# A minibinder against a Flavobacterium DinB family protein

The binder covers a surface of a Flavobacterium DinB family protein where helices bearing aromatic and basic side chains meet several loops. It lies against this surface mainly through its first helix, its third helix and the loop that follows.

Target sequence: MPKEIINQMDAALTETLQLLSSLNEEKINKIPFEGSWTTAQVAQHLYKSIKGMDELLYTPSQQADRNPEEKAQWLKDIFLNYENKMKSPDFILPEDKYYNQSELKDSLESAKDKMTEAAKNSKLEEMAPLPEGHPLNGITKLETLYFITYHTIRHNHQMKNIREQLQ

Starting binder, 80 residues: QPKAYFDDIIELVKLIIKFFKNGLNPEILIEVVKLIREIAKKHNLDPETVFEAAAQFYGALSEGPDQNEGFKKILEELKQ

Backbone model:
Amino acid sequence: MPKEIINQMDAALTETLQLLSSLNEEKINKIPFEGSWTTAQVAQHLYKSIKGMDELLYTPSQQADRNPEEKAQWLKDIFLNYENKMKSPDFILPEDKYYNQSELKDSLESAKDKMTEAAKNSKLEEMAPLPEGHPLNGITKLETLYFITYHTIRHNHQMKNIREQLQ
Amino acid sequence: QPKAYFDDIIELVKLIIKFFKNGLNPEILIEVVKLIREIAKKHNLDPETVFEAAAQFYGALSEGPDQNEGFKKILEELKQ
Repeated sequence: MPKEIINQMDAALTETLQLLSSLNEEKINKIPFEGSWTTAQVAQHLYKSIKGMDELLYTPSQQADRNPEEKAQWLKDIFLNYENKMKSPDFILPEDKYYNQSELKDSLESAKDKMTEAAKNSKLEEMAPLPEGHPLNGITKLETLYFITYHTIRHNHQMKNIREQLQ
Repeated sequence: QPKAYFDDIIELVKLIIKFFKNGLNPEILIEVVKLIREIAKKHNLDPETVFEAAAQFYGALSEGPDQNEGFKKILEELKQ
């Protein structure tokens, strides 16, 4: 049961690493077309969204009093609807800089490994202990895995499109 | 458990997407601001906190930089 989503999350992030590796460092830093992030910026955005969520899983919290997968379908619907492509407000943008490919790959791989390990060793039916006002506040630890998975799959789709444009 | 903050943020994000897809329609802008205020009151939060949470979640759907016109309009209306 949680084993399936843990494997899907790990597989989604493994694909991200493969996409990041399929281009050289110059290309991952190249803007593919007007109004787009670079491959490196997408990877950095994903890394920032995952960083620290392993610690969230290890933090004891209350048992959910609902189906701990209740919100998984909502997450899937919003992230895997590719017609809802929008652009970030300025205060959420990844840094406009040249990214070191090896460093970015190592950070993502470390975050993936930490998250997979935490997911295997945590009580996923507990509420995620997020602060009041956090955009995800009210989901379970199990639902953070669905969030990471669908968010990553969406950006893998974006990275594939970027790669196509750079060819 | 009663409708959680996350459910409210998702509803707000969907309305913001509708706002952008409809050319920053002023009637939808009013709906967005009203919903932000309702969520803030329900959860005892500042409206700006709710706005920022929705913008953060919306950012996860983003593929590139933005001119920020739509978000600026929401924030300006909210501060009225």

All structures and changes in binding described here are computed, and none has been checked by measurement. Each variant mutates the current lead, the best design so far, and is compared with it. Mutations come in groups, so their individual roles are inferences.

## Helix 1 and the end of helix 3

The first variant combines Y5->F, A60->L and S62->A. Binder Y5 hydrogen-bonds to the backbone of target G133, A60 rests on target F79 and H151, and S62 hydrogen-bonds to target S88. The combination is predicted to improve binding and becomes the current lead. F5 adds contact with target H134, L60 reaches target F147, and A62 still fits against target W37, K87 and S88. Extra nonpolar packing may outweigh the lost hydrogen bonds.

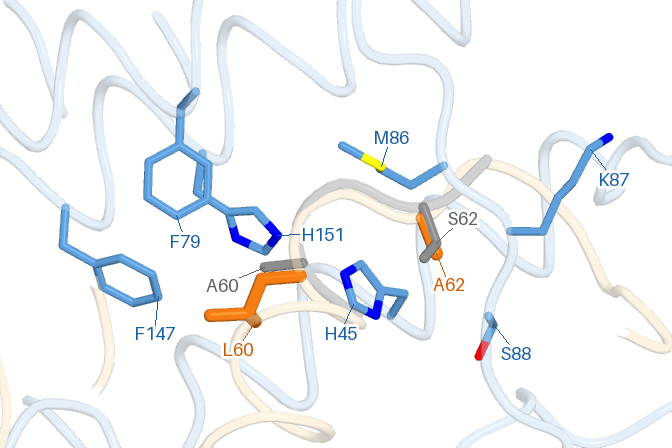
A60->L and S62->A near target F79, S88, F147 and H151, with old side chains gray, new ones orange and target residues blue. Here and below, any dashes link polar atoms that lie close in one sampled model; some don't hold up in repeat predictions, and the text doesn't count them.

Next come F6->H, E11->W and F71->L. Binder F6 lies among target K71, L75, L136 and I139, E11 has no lasting partner, and F71 touches target P89. Against the target, these make for a much worse predicted binder. H6 hydrogen-bonds to the backbone of target N137 but leaves L75, while W11 finds no partner and L71 keeps its contact. A polar ring probably suits the greasy site around position 6 poorly.

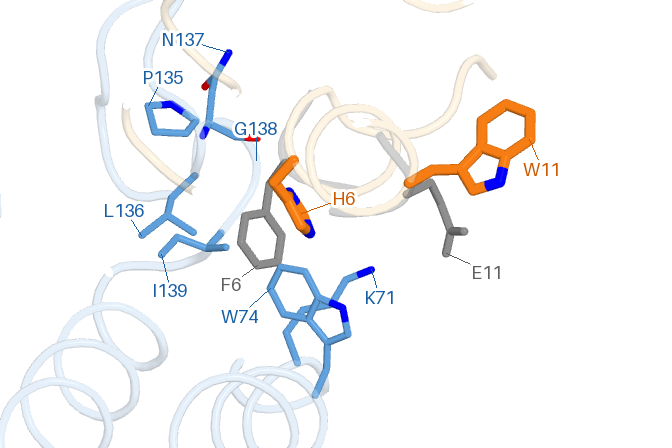
F6->H and E11->W, with target K71, W74, L136 and I139.

E11->L, L60->A and A62->F alter the unengaged E11, the leucine on target F147 and the alanine beside target W37. Computationally, this binder compares very unfavorably with the current lead. A60 no longer reaches F147, and F62 trades its former neighbors for target M86; L11 makes no steady contact. Position 60 may now be underfilled and position 62 overfilled.

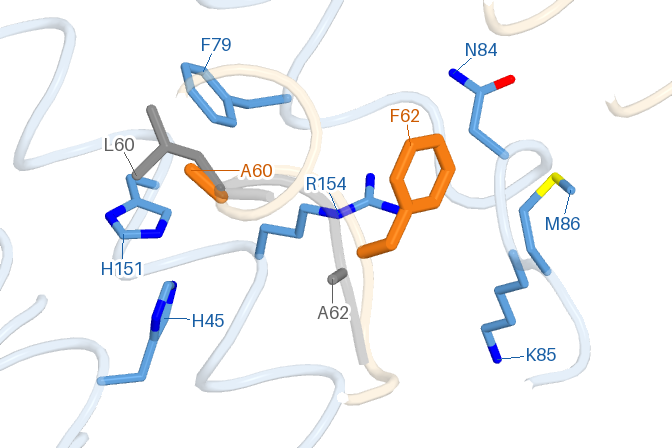
A62->F and L60->A, with target F79, M86 and H151.

## The loop after helix 3 and its neighbors

D66->G and Q67->E change a binder aspartate that touches target K87 and a glutamine with no stable contact. The pair improves predicted binding and is carried forward. E67 takes over the packing on K87, and both new residues form backbone hydrogen bonds with target S88. Glycine's flexibility may help the two loops align.

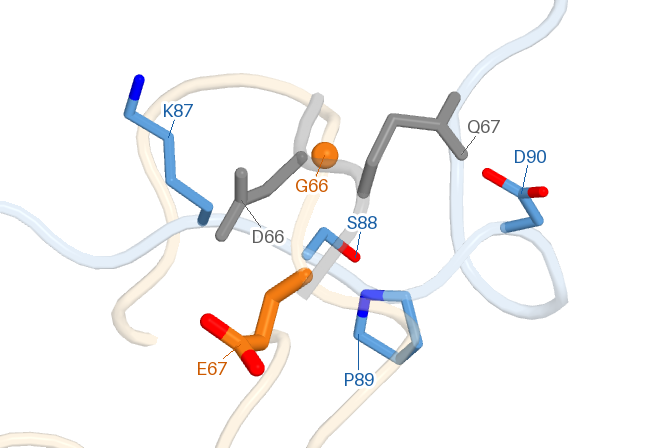
D66->G and Q67->E beside target K87, S88, P89 and D90.

The next variant carries D7->E, L60->P and L61->S. Binder D7 forms a salt bridge with target K71, L60 covers target F79, F147 and H151, and L61 packs against target I78, F79, M86 and R154. The result is a far worse binder in the model. E7 keeps the bridge but approaches the like charge of target E70. P60 loses F147, and S61 retains only its backbone bond to R154. Stripping this hydrophobic patch is a likely cost, and proline may also strain the helix.

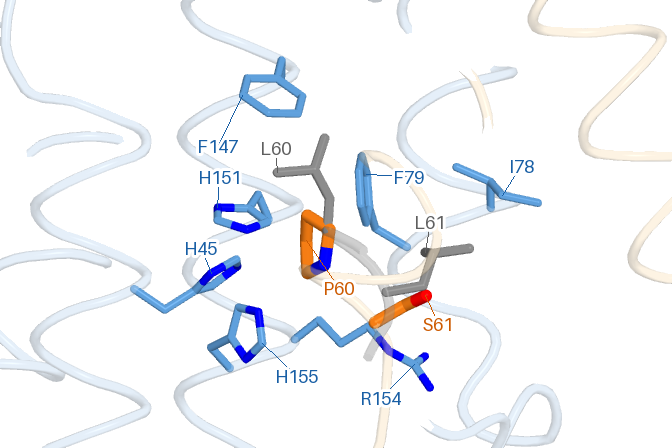
L60->P and L61->S, with target I78, F79, F147, H151 and R154.

F6->H returns, now with Q56->E and F71->H. Binder F6 occupies its hydrophobic site, Q56 grazes target I92 and P135, and F71 sits on target P89. This binder is predicted to fall far behind the current lead. H6 loses target L75, L136 and I139, and H71 only brushes P89, although E56 packs on target F91 and P135. This again suggests that position 6 needs a nonpolar side chain.

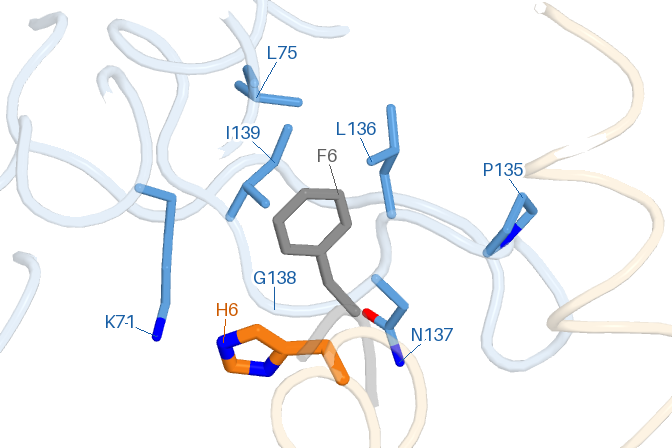
F6->H, with target K71, L75, L136 and I139.

I17->L, Q56->M and E63->G follow. Binder I17 touches target M86, Q56 is only lightly engaged, and E63 forms salt bridges with target K85 and R154. The mutations weaken predicted binding. L17 keeps M86 and M56 packs on target P135, but G63 offers only backbone bonds. Losing the acid beside those basic residues is a plausible explanation.

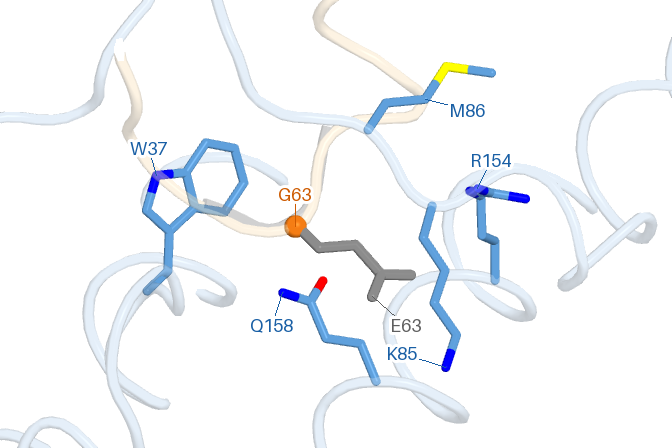
E63->G, with target W37, K85, R154 and Q158.

## Helix 4 and the face of helix 1

N68->D and L78->V change a binder asparagine that hydrogen-bonds to target D90 and a leucine without steady target contact. They make for an essentially unchanged binder in the prediction, and the current lead stays. D68 keeps the bond to the backbone of D90 but brings like charges together, apparently at little net cost. V78 remains unengaged.

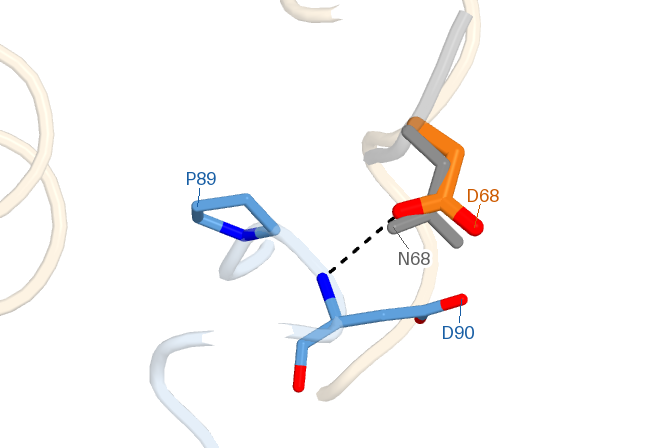
N68->D beside target P89 and D90.

N68->D appears again with I10->V and K14->L. Binder N68 bonds to target D90, I10 skims target I78, and K14 has no steady partner. Computationally, this variant compares favorably with the current lead and replaces it. V10 packs on target W74 and I78, L14 makes no steady contact, and D68 behaves as before. Since the previous variant was neutral, the helix 1 mutations are the likelier source, perhaps through closer seating against W74.

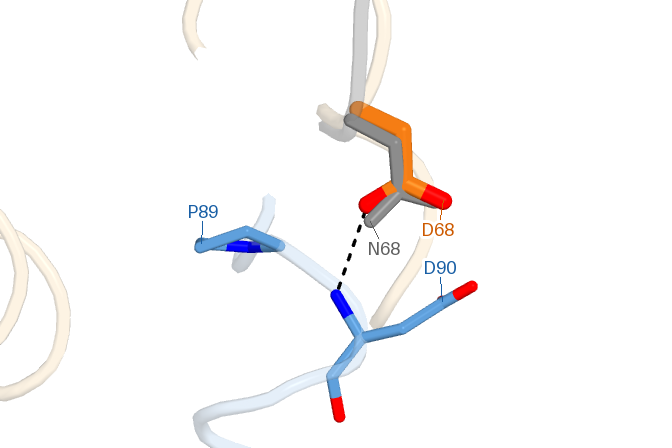
N68->D next to target P89 and D90.

Now D7->K, E11->K and P65->A are tried. Binder D7 pairs with target K71, E11 touches target W74 in this lead, and P65 lies on target W37 and L93. Predicted binding weakens sharply. K7 puts a positive side chain against K71 and loses the salt bridge, K11 leaves W74, and A65 leaves W37 while bonding to the backbone of target G35. The charge reversal at position 7 is a reasonable suspect.

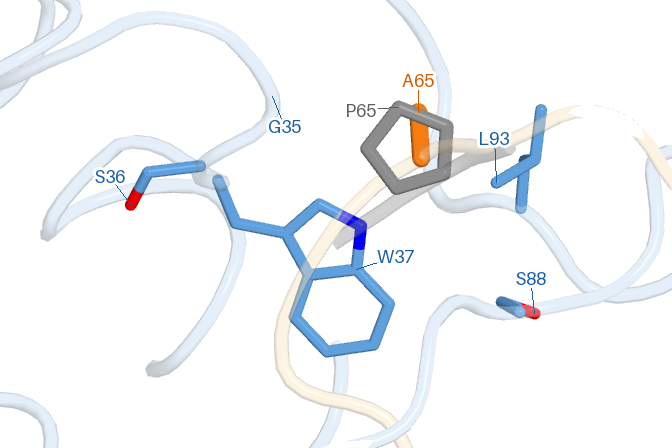
P65->A, with target G35, W37 and L93.

## Around target W37 and S88

F51->E, A53->R and A62->R replace a binder residue that grazes target F91, an alanine on target P135 and the alanine against target W37, K87 and S88. They make for a much poorer predicted binder. The binder shifts on the target: E51 has no partner, R53 bonds to the backbone of target E132, and R62 keeps only W37. The arginines may be too large for the spaces the alanines occupied.

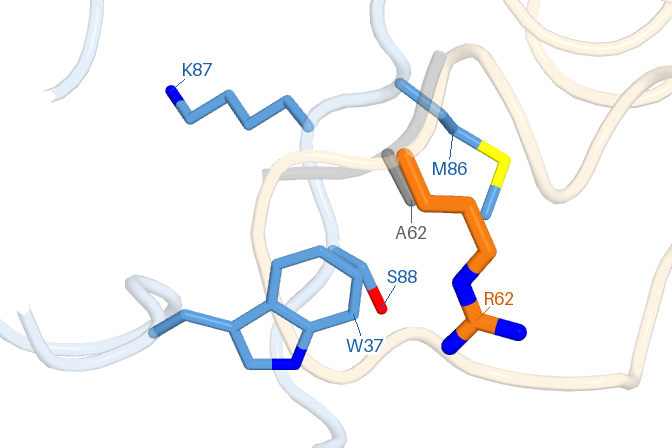
A62->R, with target W37, M86, K87 and S88.

D7->E, A62->K and E63->D alter the binder's salt bridges to target K71 and R154 and its alanine beside target W37. In the model, this binder compares very poorly with the current lead. E7 keeps its bridge, while K62 gives up its packing for a backbone bond to target S88. The shorter D63 pairs with target K85 instead of R154 and loses its backbone bond to target M86. Side-chain length seems to matter here as well as charge.

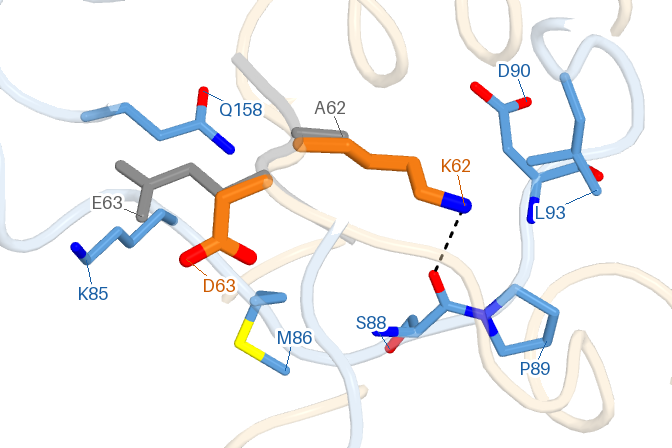
E63->D and A62->K, with target K85, M86, S88 and Q158.

K21->Q, A62->L and E63->S revisit that loop and change the binder lysine that hydrogen-bonds to target N84. Binder A62 starts against target W37, and E63 against target R154. The trio is expected to weaken binding. Q21 scarcely reaches N84, and S63 has no salt bridge. L62 gains target M86 and I92, yet binder G64 loses its backbone bond to target S88, suggesting that added bulk disturbs the loop.

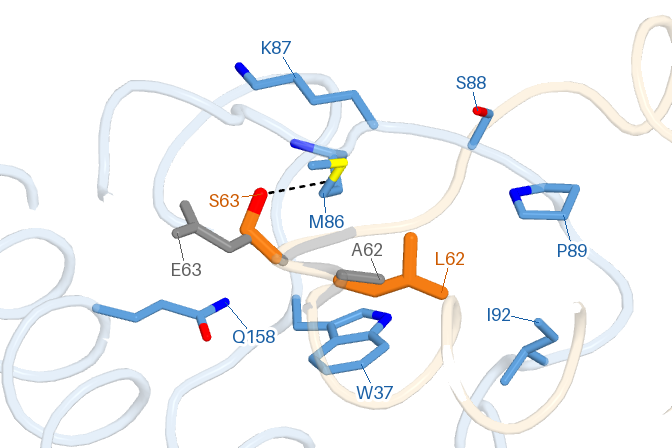
A62->L and E63->S, with target W37, M86, S88, I92 and Q158.

## The hydrophobic patches under helices 1 and 3

F6->I and E67->R change the binder ring among target L75, L136 and I139 and the glutamate on target K87. They make for a binder predicted to be about as good, so the current lead stays. I6 loses L75 but keeps L136 and I139 and adds target W74, suggesting that an aliphatic side chain can serve here. R67 loses its contacts with no evident net penalty.

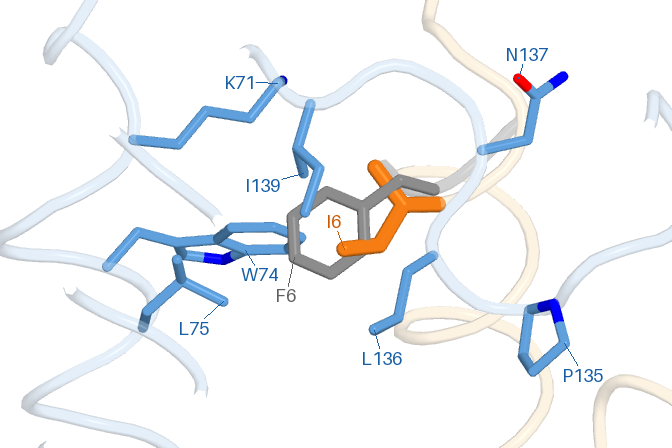
F6->I, with target K71, W74, L75, L136 and I139.

L60->Y, P65->V and D68->P replace binder residues resting on target F147, W37 and D90, respectively. Computationally, this variant binds comparably to the current lead and is not adopted. Y60 keeps the leucine's contacts and adds target L136, so that site seems to have room for a ring. V65 leaves W37 for a backbone bond to target G35, and P68 touches D90 without hydrogen bonding. Gains and losses may cancel.

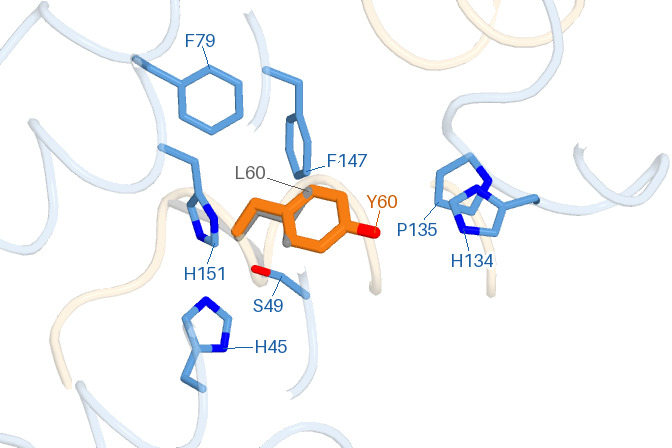
L60->Y, with target H45, F79, F147 and H151.

Next are Q56->E, F57->I and G66->A. Binder Q56 brushes target P135, F57 spans target I78, F79, P135 and L136, and G66 bonds to the backbone of target S88. These mutations weaken modelled binding. E56 packs on P135, I57 keeps only P135, and A66 exchanges the backbone bond for contact with target D90. Both the missing ring and the less flexible loop could contribute.

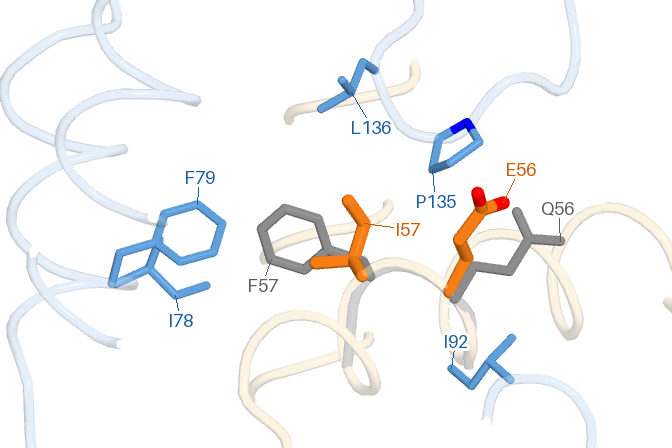
F57->I and Q56->E, with target I78, F79, P135 and L136.

F5->L, E11->D and Y58->R change binder residues lying on target H134, W74 and M86, respectively. They make for a worse predicted binder. L5 loses H134 and D11 hardly reaches W74, while R58 keeps M86 and bonds to the backbone of target K87. Reduced packing along helix 1 may outweigh that new bond.

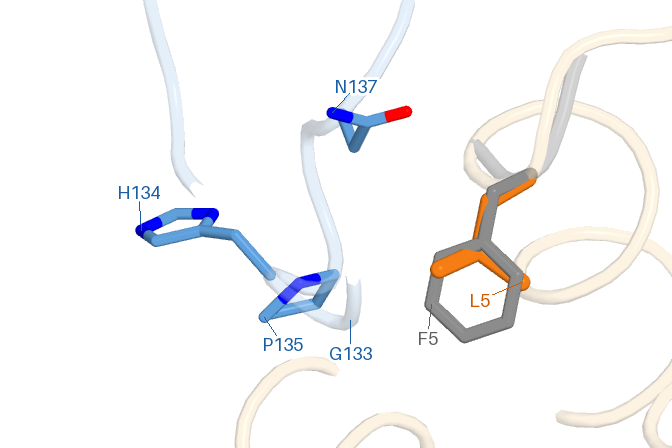
F5->L, with target G133, H134, P135 and N137.

## The whole interface

The best design carries Y5->F, I10->V, K14->L, A60->L, S62->A, D66->G, Q67->E and N68->D. It is predicted to bind far better than the start, and its interface is modelled with confidence.

Final binder: QPKAFFDDIVELVLLIIKFFKNGLNPEILIEVVKLIREIAKKHNLDPETVFEAAAQFYGLLAEGPGEDEGFKKILEELKQ

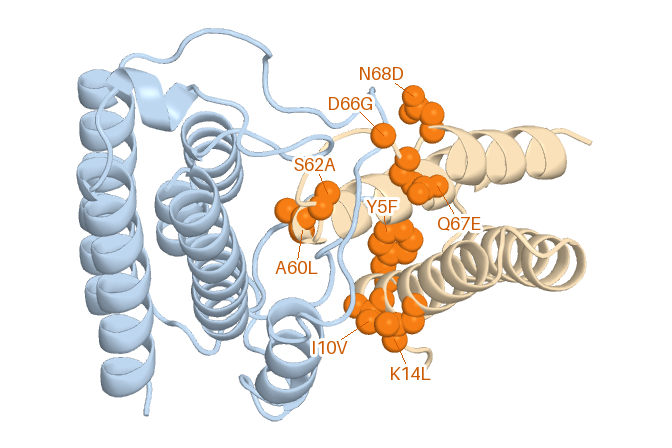
The final complex, with the target pale blue, the binder pale orange and side chains that differ from the start as orange spheres.

The predictions favor broad nonpolar coverage of the target's I78, F79 and F147, supplied by binder F57, L61 and a large residue such as leucine or tyrosine at position 60. On helix 1, they favor F5 against target H134, phenylalanine or isoleucine at position 6 against target L136 and I139, and V10 beside target W74.

They also favor binder D7 opposite target K71 and E63 opposite target R154. Alanine at position 62 and glycine at 66 appear to let the binder's loop pair with the backbone of target S88. Although tested only alongside other mutations, the changes to avoid are histidine at binder position 6, bulk at 62, small residues at 60 or 61, loss of the ring at 57, and changes in the length or charge of the acids at 7 and 63.